# Editing an antibody Fv against a KaiB domain-containing protein

The target is a KaiB domain-containing protein: MDQHEPEGFEESLGNSAQDIYILRLYITGMTPNSKRAVENVKQICEQYLPGRYELEVIDIYQQPTLAQQEQIIAAPTLIKKLPGPLRRLIGDMSNTEKVLIGLDLKSK

The starting Fv, numbered sequentially along each chain: VH: EVQLVQSGAEVKKPGASVKVSCKASGYTFTGYNIHWVRQAPGQGLEWIGYINPFLGSATYRRKFQGRVTMTADTSTSTVYMELSSLRSEDTAVYYCARRGPDPDNPTYFAYWGQGTLVTVSS VL: DVQVTQSPSSLSASVGDRVTITCRSSQSLLSNYGLNVLSWYLHKPGKAPQLLIYEASNRASGVPDRFSGSGSGTDFTLTISSLQPEDFATYYCQQGYTNRRTFGQGTKVEIK

Predicted complex (target, then binder):
């Protein structure tokens, strides 16, 4: 009992209140900038959103129509589709604090 | 055209493992997660988890944590789901599935494999 | 986990009948974008599930207009306005609001 606080009752009542994060990371092939962005986003999601995110990685060269539909003008670009509001972050996601603020995971 | 083609039926004894494959075609394989869903006889649909084939990472329903492993082979556009320590309750048809084409809503399954029957009998 | 519960578990109906199936969620499925993250599937033995409705009310490509979905928040309805012979199947609702997808227990629609 003491290893894990008996949160089963609260988990059955309250845990479902957290929104899932739906994320897309657009890249232009595996350039150094794109590789950094992929690894940085993966690391941030695992550390700050464990079990609470679904990420897709989109190579603009392989899916140019999807990138156009989502109005992607630079790469790498991370889009948070859910929860609202829509957020777009450009760059290699190397500044964790700025990414957390940009994803509404940390107050400005 | 998006297609998901699964491996054939399997018969296993309790305590064994099974590895089901799902070969994808007609789309950019690494751009979409692949989910696994099963249906035991007389039961409803049950979500198992998904794999991100770009990252090679997976998320599993808690019930299956420790018994399921999902992997992806990008050179063959194939996802595998391995379920270990099989019990009779794991007898089911196993499906792979992918979300629809709408980029704004990735939460529903528009494309399904044909299903793979796994029978666990003593 | 978010639970979704269907009613009824089964029903008997004749060709031409109007059929209504409900799905109730343990929490609201309405996202901040105003999307109800709830879908409906048709499933027949020996076949893969078929998507009918996504976002509570949008028909999937190729789905006949006799299928409609409605509802918001926690309460959702699938309606078949005039049941056809091919519609005898089991129907499932599914939530995708959390990182874990869950399905309702199913509603079997049988020929009377």
């Amino acid at each position: 009992m003491d290893q894990h606080e008996p949160e089963g009752f609260e988990e059955s009542l309250g845990n479902s209140a957290q929104d899932i994060y739906i994320l897309r990371l657009y890249i232009t092939g595996m350039t150094p900038n794109s590789k950094r962005a992929v690894e940085n986003v993966k690391q941030i999601c695992e550390q700050y959103l464990p079990g609470r995110y679904e990420l897709e990685v989109i190579d603009i060269y392989q899916q140019p129509t999807l990138a156009q539909q989502e109005q992607i003008i630079a790469a790498p670009t991370l889009i948070k589709k859910l929860p609202g509001p829509l957020r777009r972050l450009i760059g290699d996601m190397s500044n964790t604090e700025k990414v957390l603020i940009g994803l509404d995971l940390k107050s400005k | 055209e998006v297609q998901l083609v699964q491996s054939g039926a399997e018969v296993k004894k309790p305590g064994a493992s099974v590895k089901v494959s799902c070969k994808a075609s007609g789309y950019t394989f690494t751009g979409y997660n692949i989910h696994w869903v099963r249906q035991a006889p007389g039961q409803g649909l049950e979500w198992i988890g998904y794999i991100n084939p770009f990252l090679g990472s997976a998320t599993y329903r808690r019930k299956f944590q420790g018994r399921v492993t999902m992997t992806a082979d990008t050179s063959t556009s194939t996802v595998y789901m391995e379920l270990s320590s099989l019990r009779s309750e794991d007898t089911a048809v196993y499906y792979c599935a992918r979300r629809g084409p709408d980029p704004d809503n990735p939460t529903y399954f528009a494309y399904w494999g044909q299903g793979t029957l796994v029978t666990v009998s003593s | 986990d978010v639970q979704v519960t269907q009613s009824p578990s089964s029903l008997s109906a004749s060709v031409g009948d109007r059929v209504t199936i409900t799905c109730r969620s343990s929490q609201s499925l309405l996202s901040n974008y105003g999307l109800n993250v709830l879908s409906w599937y048709l499933h027949k033995p020996g076949k893969a599930p078929q998507l009918l409705i996504y976002e509570a009310s949008n028909r999937a490509s190729g789905v006949p207009d006799r299928f409609s979905g409605s509802g918001s928040g926690t309460d959702f309805t699938l309606t078949i306005s005039s049941l056809q012979p091919e519609d005898f199947a089991t129907y499932y609702c599914q939530q995708g609001y959390t990182n874990r997808r869950t399905f309702g227990q199913g509603t079997k629609v049988e020929i009377k």

Every structure and every change in binding described here is predicted, not measured.

## 1. VH G31→L

VH G31, in CDR-H1, only grazes target E56, V57, I58 and Q63. Would G31→L strengthen the binder's grip?

No, the predicted grip weakens, and the starting Fv remains the parent sequence. Leucine rests against target Q63, but VH T28 and Y32 lose their contacts with that residue, and VH N33 loses its hydrogen bond to target E54. The added bulk probably displaces its neighbours.

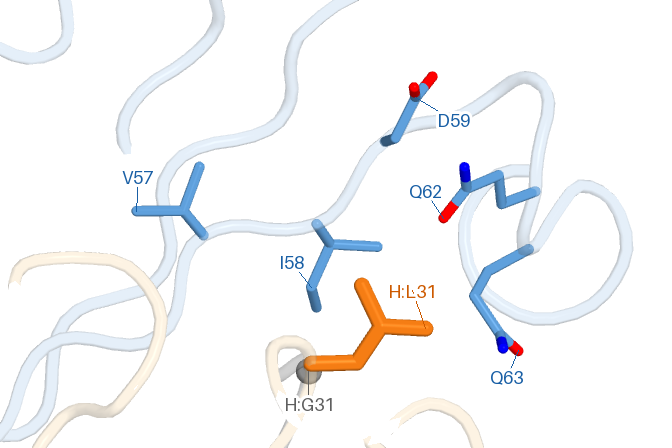
VH G31→L near target V57, I58 and Q63, with the old residue in gray, the new one in orange and target residues in blue. Dashes in these pictures mark polar contacts in a single prediction; the text follows the consensus of the predictions, so the two can differ.

## 2. VL Y33→N

VL Y33, in CDR-L1, lies across target K81, L82, G84, P85 and L86, hydrogen-bonding to the backbone of K81 and L86. Is the Y33→N candidate worth synthesizing for tighter binding?

Likely yes: predicted binding improves, and this becomes the parent sequence. Asparagine keeps only the packing against target G84. VH P103 gains a backbone hydrogen bond to target K81, while VH N33 and H35 lose theirs to target E54. With so much contact lost, the improvement has no clear explanation.

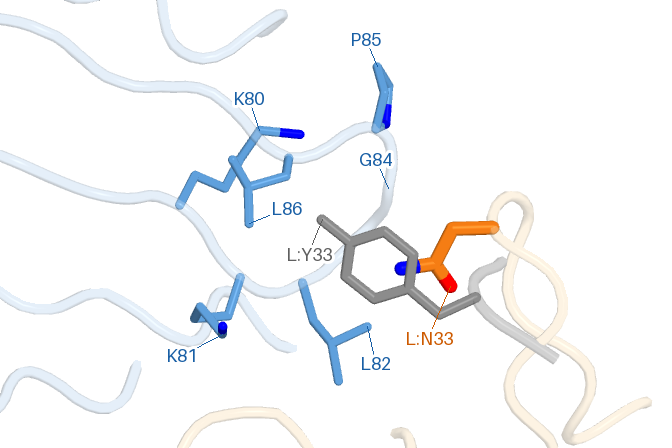
VL Y33→N beside target K81, L82, G84, P85 and L86.

## 3. VH L55→I and VL R101→S

VH L55, in CDR-H2, brushes target V38, K42 and L55, while VL R101, in CDR-L3, forms a salt bridge with target E54. What happens to affinity with VH L55→I and VL R101→S?

Predicted affinity falls sharply, and neither edit is kept. Isoleucine packs against target K42, and VH N33 and H35 regain their bonds to target E54, but serine makes no lasting contact. Leaving that glutamate without its positive partner is the likelier cost, though the edits are not tested separately.

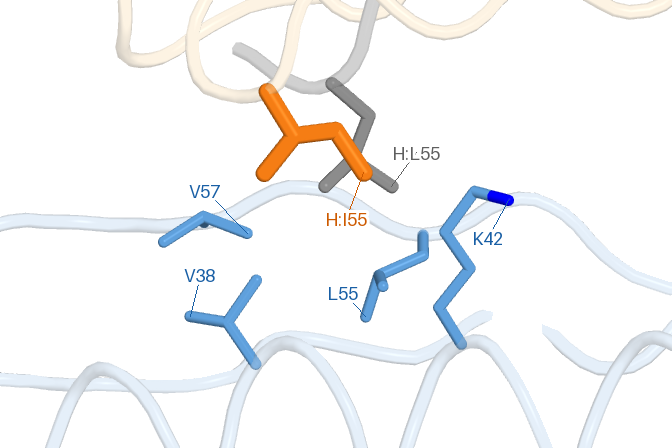
VH L55→I near target V38, K42, L55 and V57.

## 4. VH R99→Y

VH R99, in CDR-H3, lies against target E56 and forms a salt bridge with it, despite the nearby positive charge of target R24. Say we engineer in R99→Y: gain, loss or no real change?

A large predicted loss, so arginine stays. The candidate cannot be placed reliably on the target, leaving its contacts unknown. A rigid, neutral ring presumably cannot replace the charge pairing.

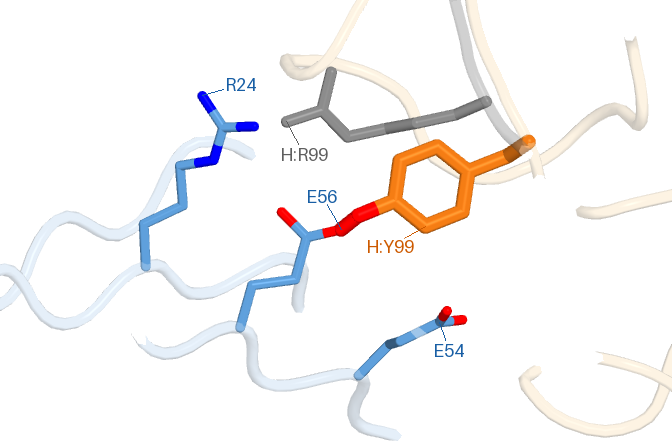
VH R99→Y with target R24, E54 and E56.

## 5. VH P106→L

VH P106, also in CDR-H3, sits against target I22. Would P106→L tighten the binder's hold?

Yes, modelled binding strengthens, and the edit joins the parent sequence. Leucine packs against target K81 and L82 instead, and its greasy side chain plausibly suits the hydrocarbon parts of both. Shifts elsewhere may help too: VH Y32 and N33 gain packing against target Q63 and E56, respectively, and VH D104 is no longer close to the like-charged target E70.

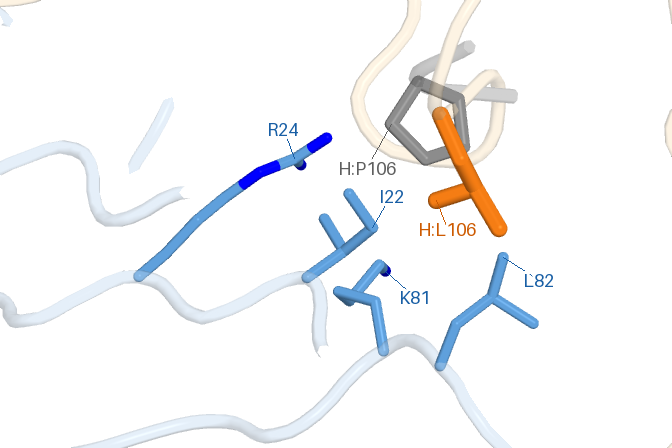
VH P106→L among target I22, R24, K81 and L82.

## 6. VH Y32→N and VH F54→A

VH Y32, in CDR-H1, packs against target Q63 and hydrogen-bonds to it. VH F54, in CDR-H2, covers a hydrophobic patch formed by target I27, M30, V38 and V57. Is a candidate with Y32→N and F54→A worth making?

No, it is predicted to bind far worse, and the parent sequence stands. Asparagine merely skims target E56, and alanine reaches only target V57. Losing either aromatic ring could hurt, and their shares cannot be separated.

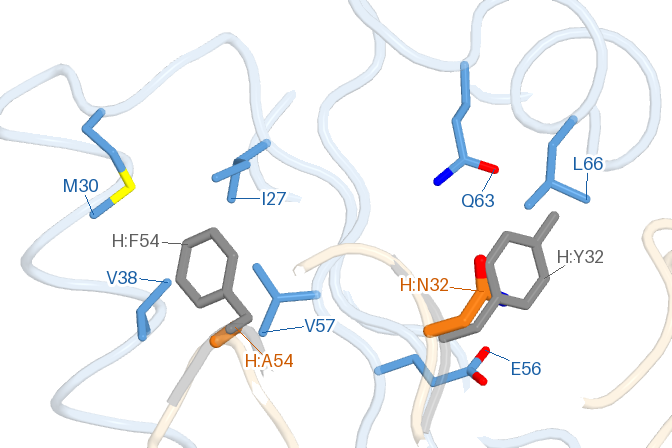
VH Y32→N and F54→A with target I27, M30, V38, V57 and Q63.

## 7. VH T107→I

VH T107, in CDR-H3, leans on target I22. What does T107→I do to affinity?

Computed affinity holds about steady, and threonine is retained. Isoleucine meets the same target residue and finds no new partner, which may be why a more hydrophobic side chain adds so little.

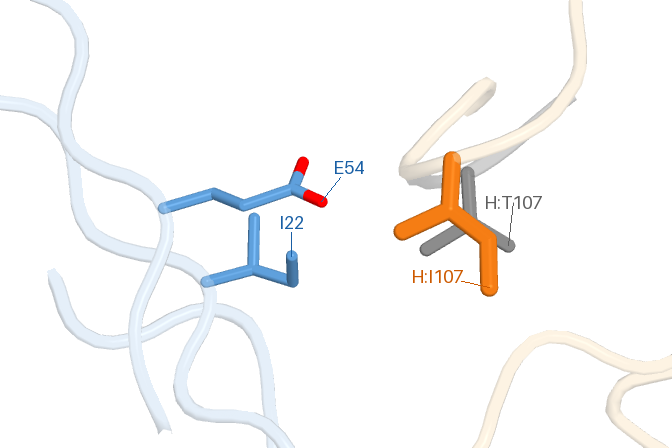
VH T107→I near target I22 and E54.

## 8. VH L55→V

In the current parent sequence, VH L55 packs against K42 on a target helix. Suppose we introduce L55→V: gain, loss or no real change?

A predicted loss, so leucine stays. Valine gives up target K42 and only brushes target V38, suggesting that it is too short for this site. VH N33 also loses its hold on target E56, and new contacts from VH H35 to target E54 and VL N99 to target I20 apparently do not compensate.

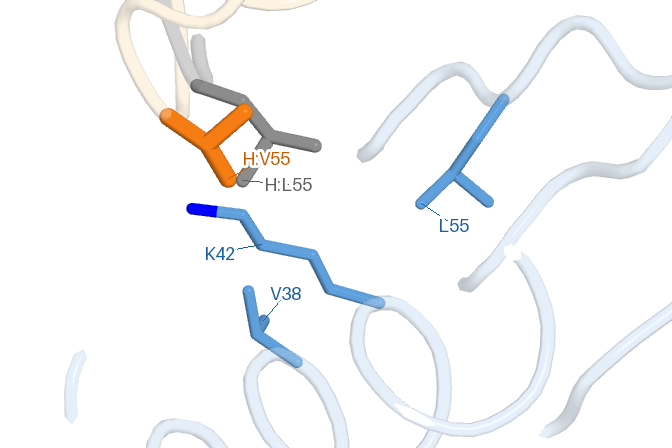
VH L55→V beside target V38, K42 and L55.

## 9. VH Y50→G and VH P103→N

VH Y50, in CDR-H2, hydrogen-bonds to the backbone of target Y53 and lies against E54. VH P103, in CDR-H3, nestles against target L66, Q69 and E70 while its backbone bonds to target R24. Would Y50→G with P103→N strengthen the grip?

No, the modelled grip weakens, and both edits are dropped. Glycine has no stable contact. Asparagine keeps the backbone bond and adds hydrogen bonds to target R24, E70 and the L66 backbone, but packs only against E70. These polar gains, and new contacts with target G51 elsewhere, seem not to repay the loss of the two rings.

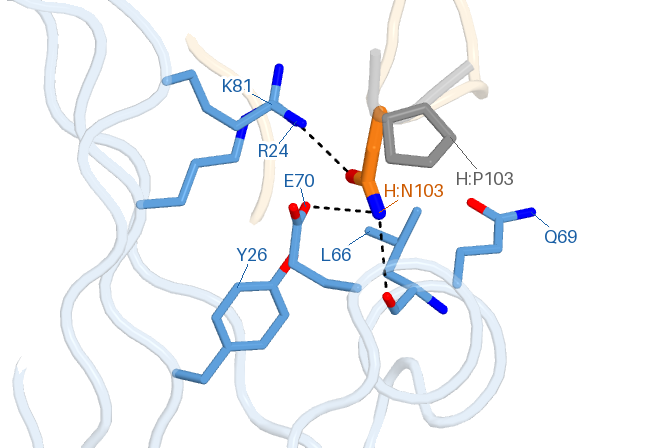
VH P103→N among target R24, L66, Q69 and E70.

## 10. VH N52→F

VH N52, in CDR-H2, hydrogen-bonds to the backbone of L55 in a target strand. Does N52→F merit synthesis if the goal is tighter binding?

No, it is expected to bind far worse, so asparagine remains. Phenylalanine packs against target E56 and V57, while VH N33 loses its packing against target E56. The ring cannot supply the hydrogen bond, and it probably leaves a polar backbone group covered but unpaired.

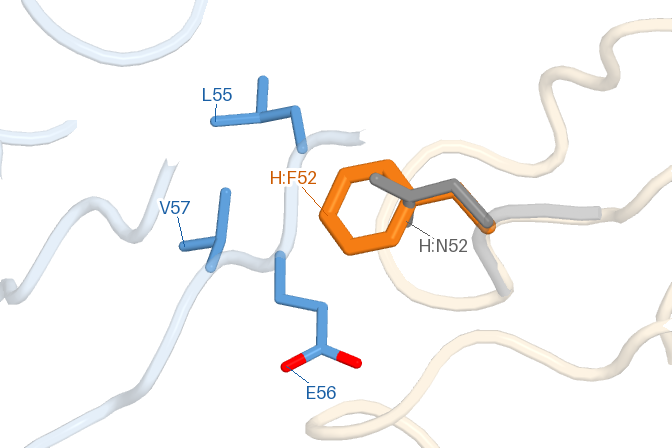
VH N52→F alongside target L55, E56 and V57.

## 11. VH P103→E

VH P103 rests against target L66, Q69 and E70, with its backbone bonded to target R24. How does affinity respond to P103→E?

Predicted affinity drops steeply, and proline is kept. Glutamate makes only glancing contact with target Q69 and K81, and neighbouring VH D104 loses its salt bridge to target K81. An extra negative charge near target E70, together with the loss of proline's rigidity, may unsettle the loop.

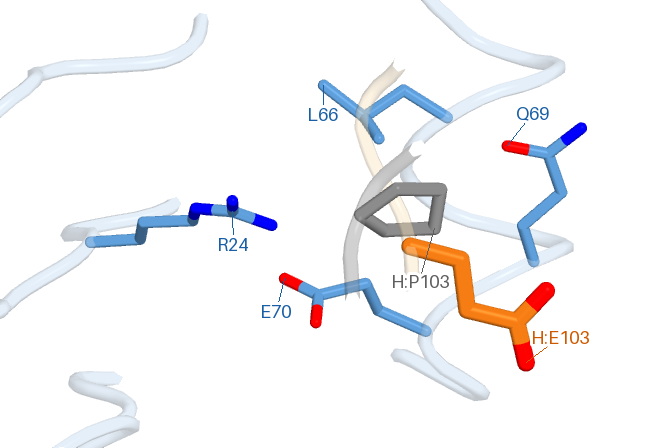
VH P103→E near target R24, L66, Q69 and E70.

## 12. VH N33→V and VH F54→D

VH N33, in CDR-H1, hydrogen-bonds to the target L55 backbone and holds target E56 through packing and a bond from its own backbone. VH F54 covers target I27, M30, V38 and V57. Say we combine N33→V and F54→D: gain, loss or no real change?

A computed loss, leaving the parent sequence unchanged. Valine keeps only the backbone bond to target E56, and aspartate scarcely reaches target V57, although VH H35 and L55 pick up contacts. A charge is probably a poor match for the hydrophobic patch, but either edit could contribute.

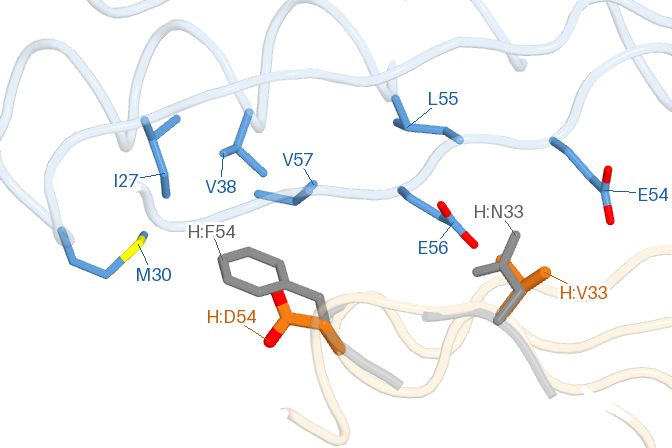
VH N33→V and F54→D with target I27, M30, V38, L55, E56 and V57.

## 13. VH N33→K and VL Q27→F

VH N33 engages target L55 and E56, whereas VL Q27, in CDR-L1, hardly meets target A17. Would VH N33→K with VL Q27→F improve the grip?

No, predicted binding is much weaker, and neither edit goes forward. No dependable model of the complex emerges, so contacts cannot explain the result. Lysine may be too long to fit against the strand despite the nearby glutamates, but the phenylalanine cannot be ruled out.

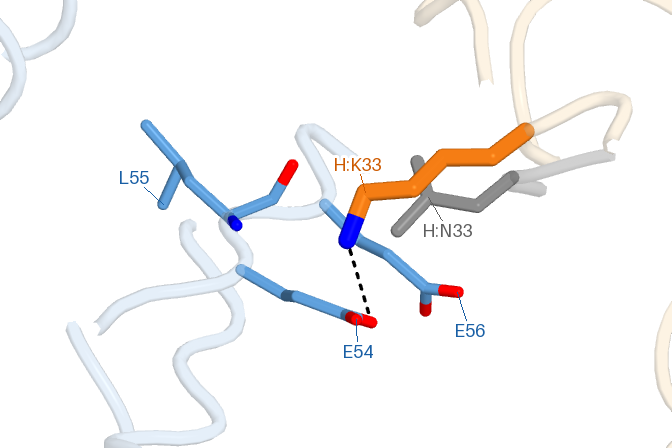
VH N33→K with target E54, L55 and E56.

## 14. VL V37→L and VL N99→V

VL V37, in CDR-L1, just reaches target L82. VL N99, in CDR-L3, hydrogen-bonds to the backbone of target Q18 and G51. Is a candidate with V37→L and N99→V worth synthesizing?

Likely yes: it is predicted to bind better and becomes the parent sequence. The longer leucine packs against target L82, and valine trades the hydrogen bonds for packing against target I20, R52 and Y53. VH T107 also gains contact with target I20. Better nonpolar fit is a reasonable explanation, though neither edit can take the credit alone.

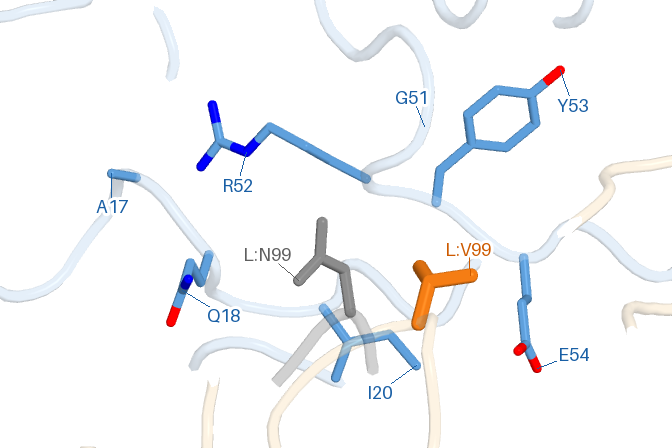
VL N99→V among target Q18, I20, G51, R52 and Y53.

## 15. VL N32→S

VL N32, in CDR-L1, sits against G84 in a target loop and hydrogen-bonds to its backbone. What happens to affinity when N32→S is introduced?

Modelled affinity stays roughly level, and the edit is not adopted. Serine gives up the packing but preserves the hydrogen bond, which suggests that a small polar side chain is enough here.

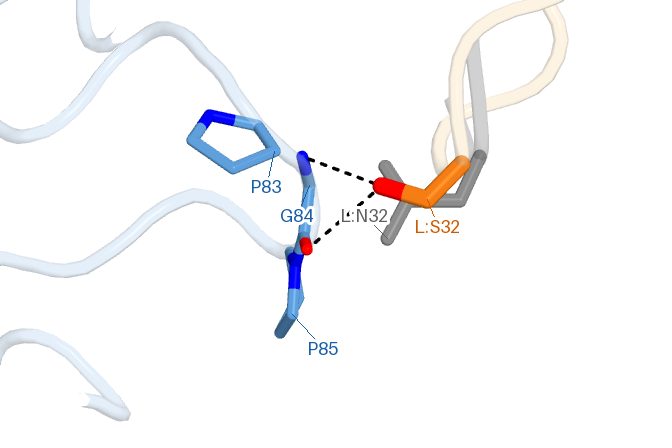
VL N32→S beside target P83, G84 and P85.

## 16. VL T98→P and VL V99→N

In CDR-L3, VL T98 touches target Q18, and VL V99 lies against target I20, R52 and Y53. Say we make T98→P and V99→N: gain, loss or no real change?

A large predicted loss, so the parent sequence stands. The binder shifts on the target, with proline against target I20 and asparagine bonded to the target G51 backbone. VH N33 and P103 lose backbone bonds to target E56 and K81, respectively, and VH T107 leaves target I20. Proline may reshape the loop just as valine's packing disappears, but the two effects are entangled.

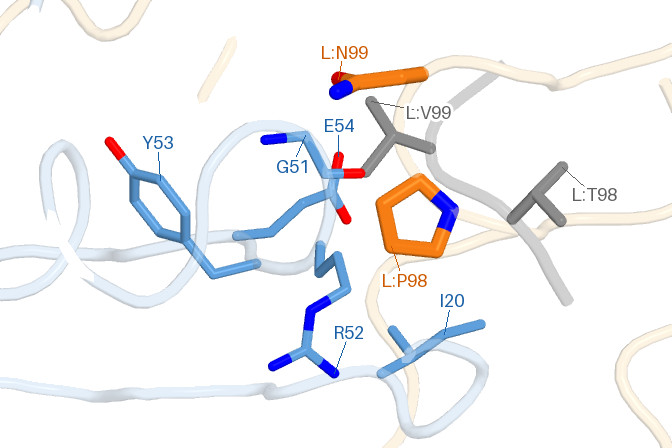
VL T98→P and V99→N near target I20, G51, R52 and Y53, with the parent binder laid onto the new pose.

## 17. VH N33→H

VH N33 still hydrogen-bonds to the target L55 backbone and both packs against and bonds to target E56. Would N33→H strengthen binding?

No, predicted binding stays roughly where it was, and asparagine is retained. Histidine preserves those contacts and adds packing against target E54 and L55. It seems to fill the same polar role, with no evident benefit from the extra surface.

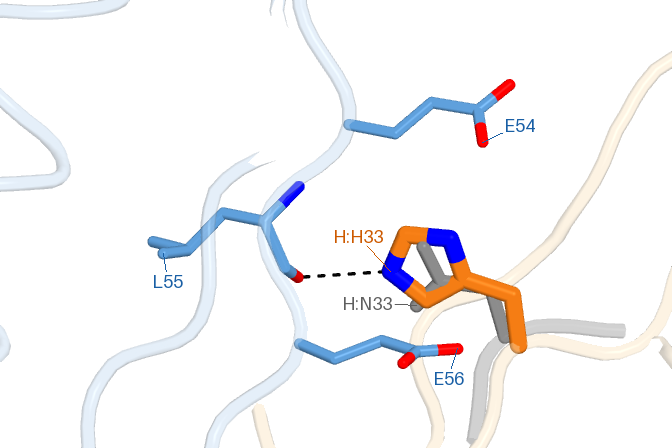
VH N33→H alongside target E54, L55 and E56.

## What the target wants from a binder

The best design is candidate 14, which carries VH P106→L and VL Y33→N, V37→L and N99→V. It is predicted to bind far better than the starting Fv, and its interface is modelled with confidence.

Its sequence is: VH: EVQLVQSGAEVKKPGASVKVSCKASGYTFTGYNIHWVRQAPGQGLEWIGYINPFLGSATYRRKFQGRVTMTADTSTSTVYMELSSLRSEDTAVYYCARRGPDPDNLTYFAYWGQGTLVTVSS VL: DVQVTQSPSSLSASVGDRVTITCRSSQSLLSNNGLNLLSWYLHKPGKAPQLLIYEASNRASGVPDRFSGSGSGTDFTLTISSLQPEDFATYYCQQGYTVRRTFGQGTKVEIK

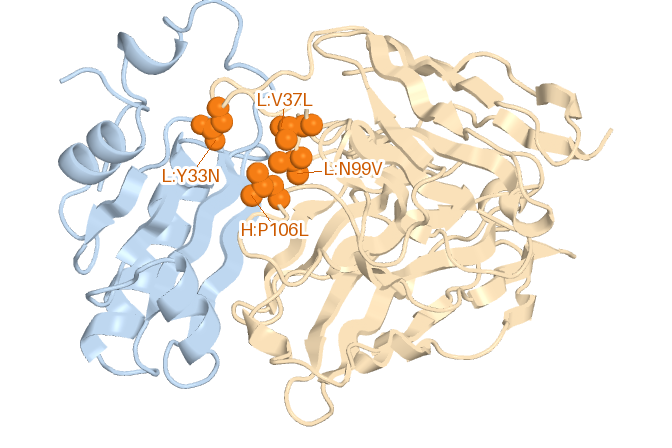
The final complex, with the target in pale blue, the binder in pale orange and side chains that differ from the start as orange spheres.

Along the target strand from Y53 to E56, the predictions favor polar and charged partners. VH R99 and VL R101 pair with target E56 and E54, respectively, while VH N33, Y50 and N52 hydrogen-bond to the strand's backbone. Histidine serves about equally well at VH 33.

Around that strand, they favor nonpolar side chains of suitable reach: phenylalanine at VH 54 over target I27, M30, V38 and V57, leucine at VH 55 against target K42, leucines at VH 106 and VL 37 against target L82, and valine at VL 99 beside target I20. They also favor proline at VH 103, next to the salt bridge from VH D104 to target K81, and small polar residues at VL 32 and 33 by target G84. The evidence for VH 50 and 54 and VL 37, 99 and 101 comes only from paired edits and is less certain.

The predictions argue against bulk at VH 31 or 52, a shorter side chain at VH 55, an acid at VH 54 or 103, and removal of either salt-bridging arginine. Extra contacts alone are a poor guide to predicted affinity, which seems to depend more on each side chain matching the size and chemistry of the surface it faces.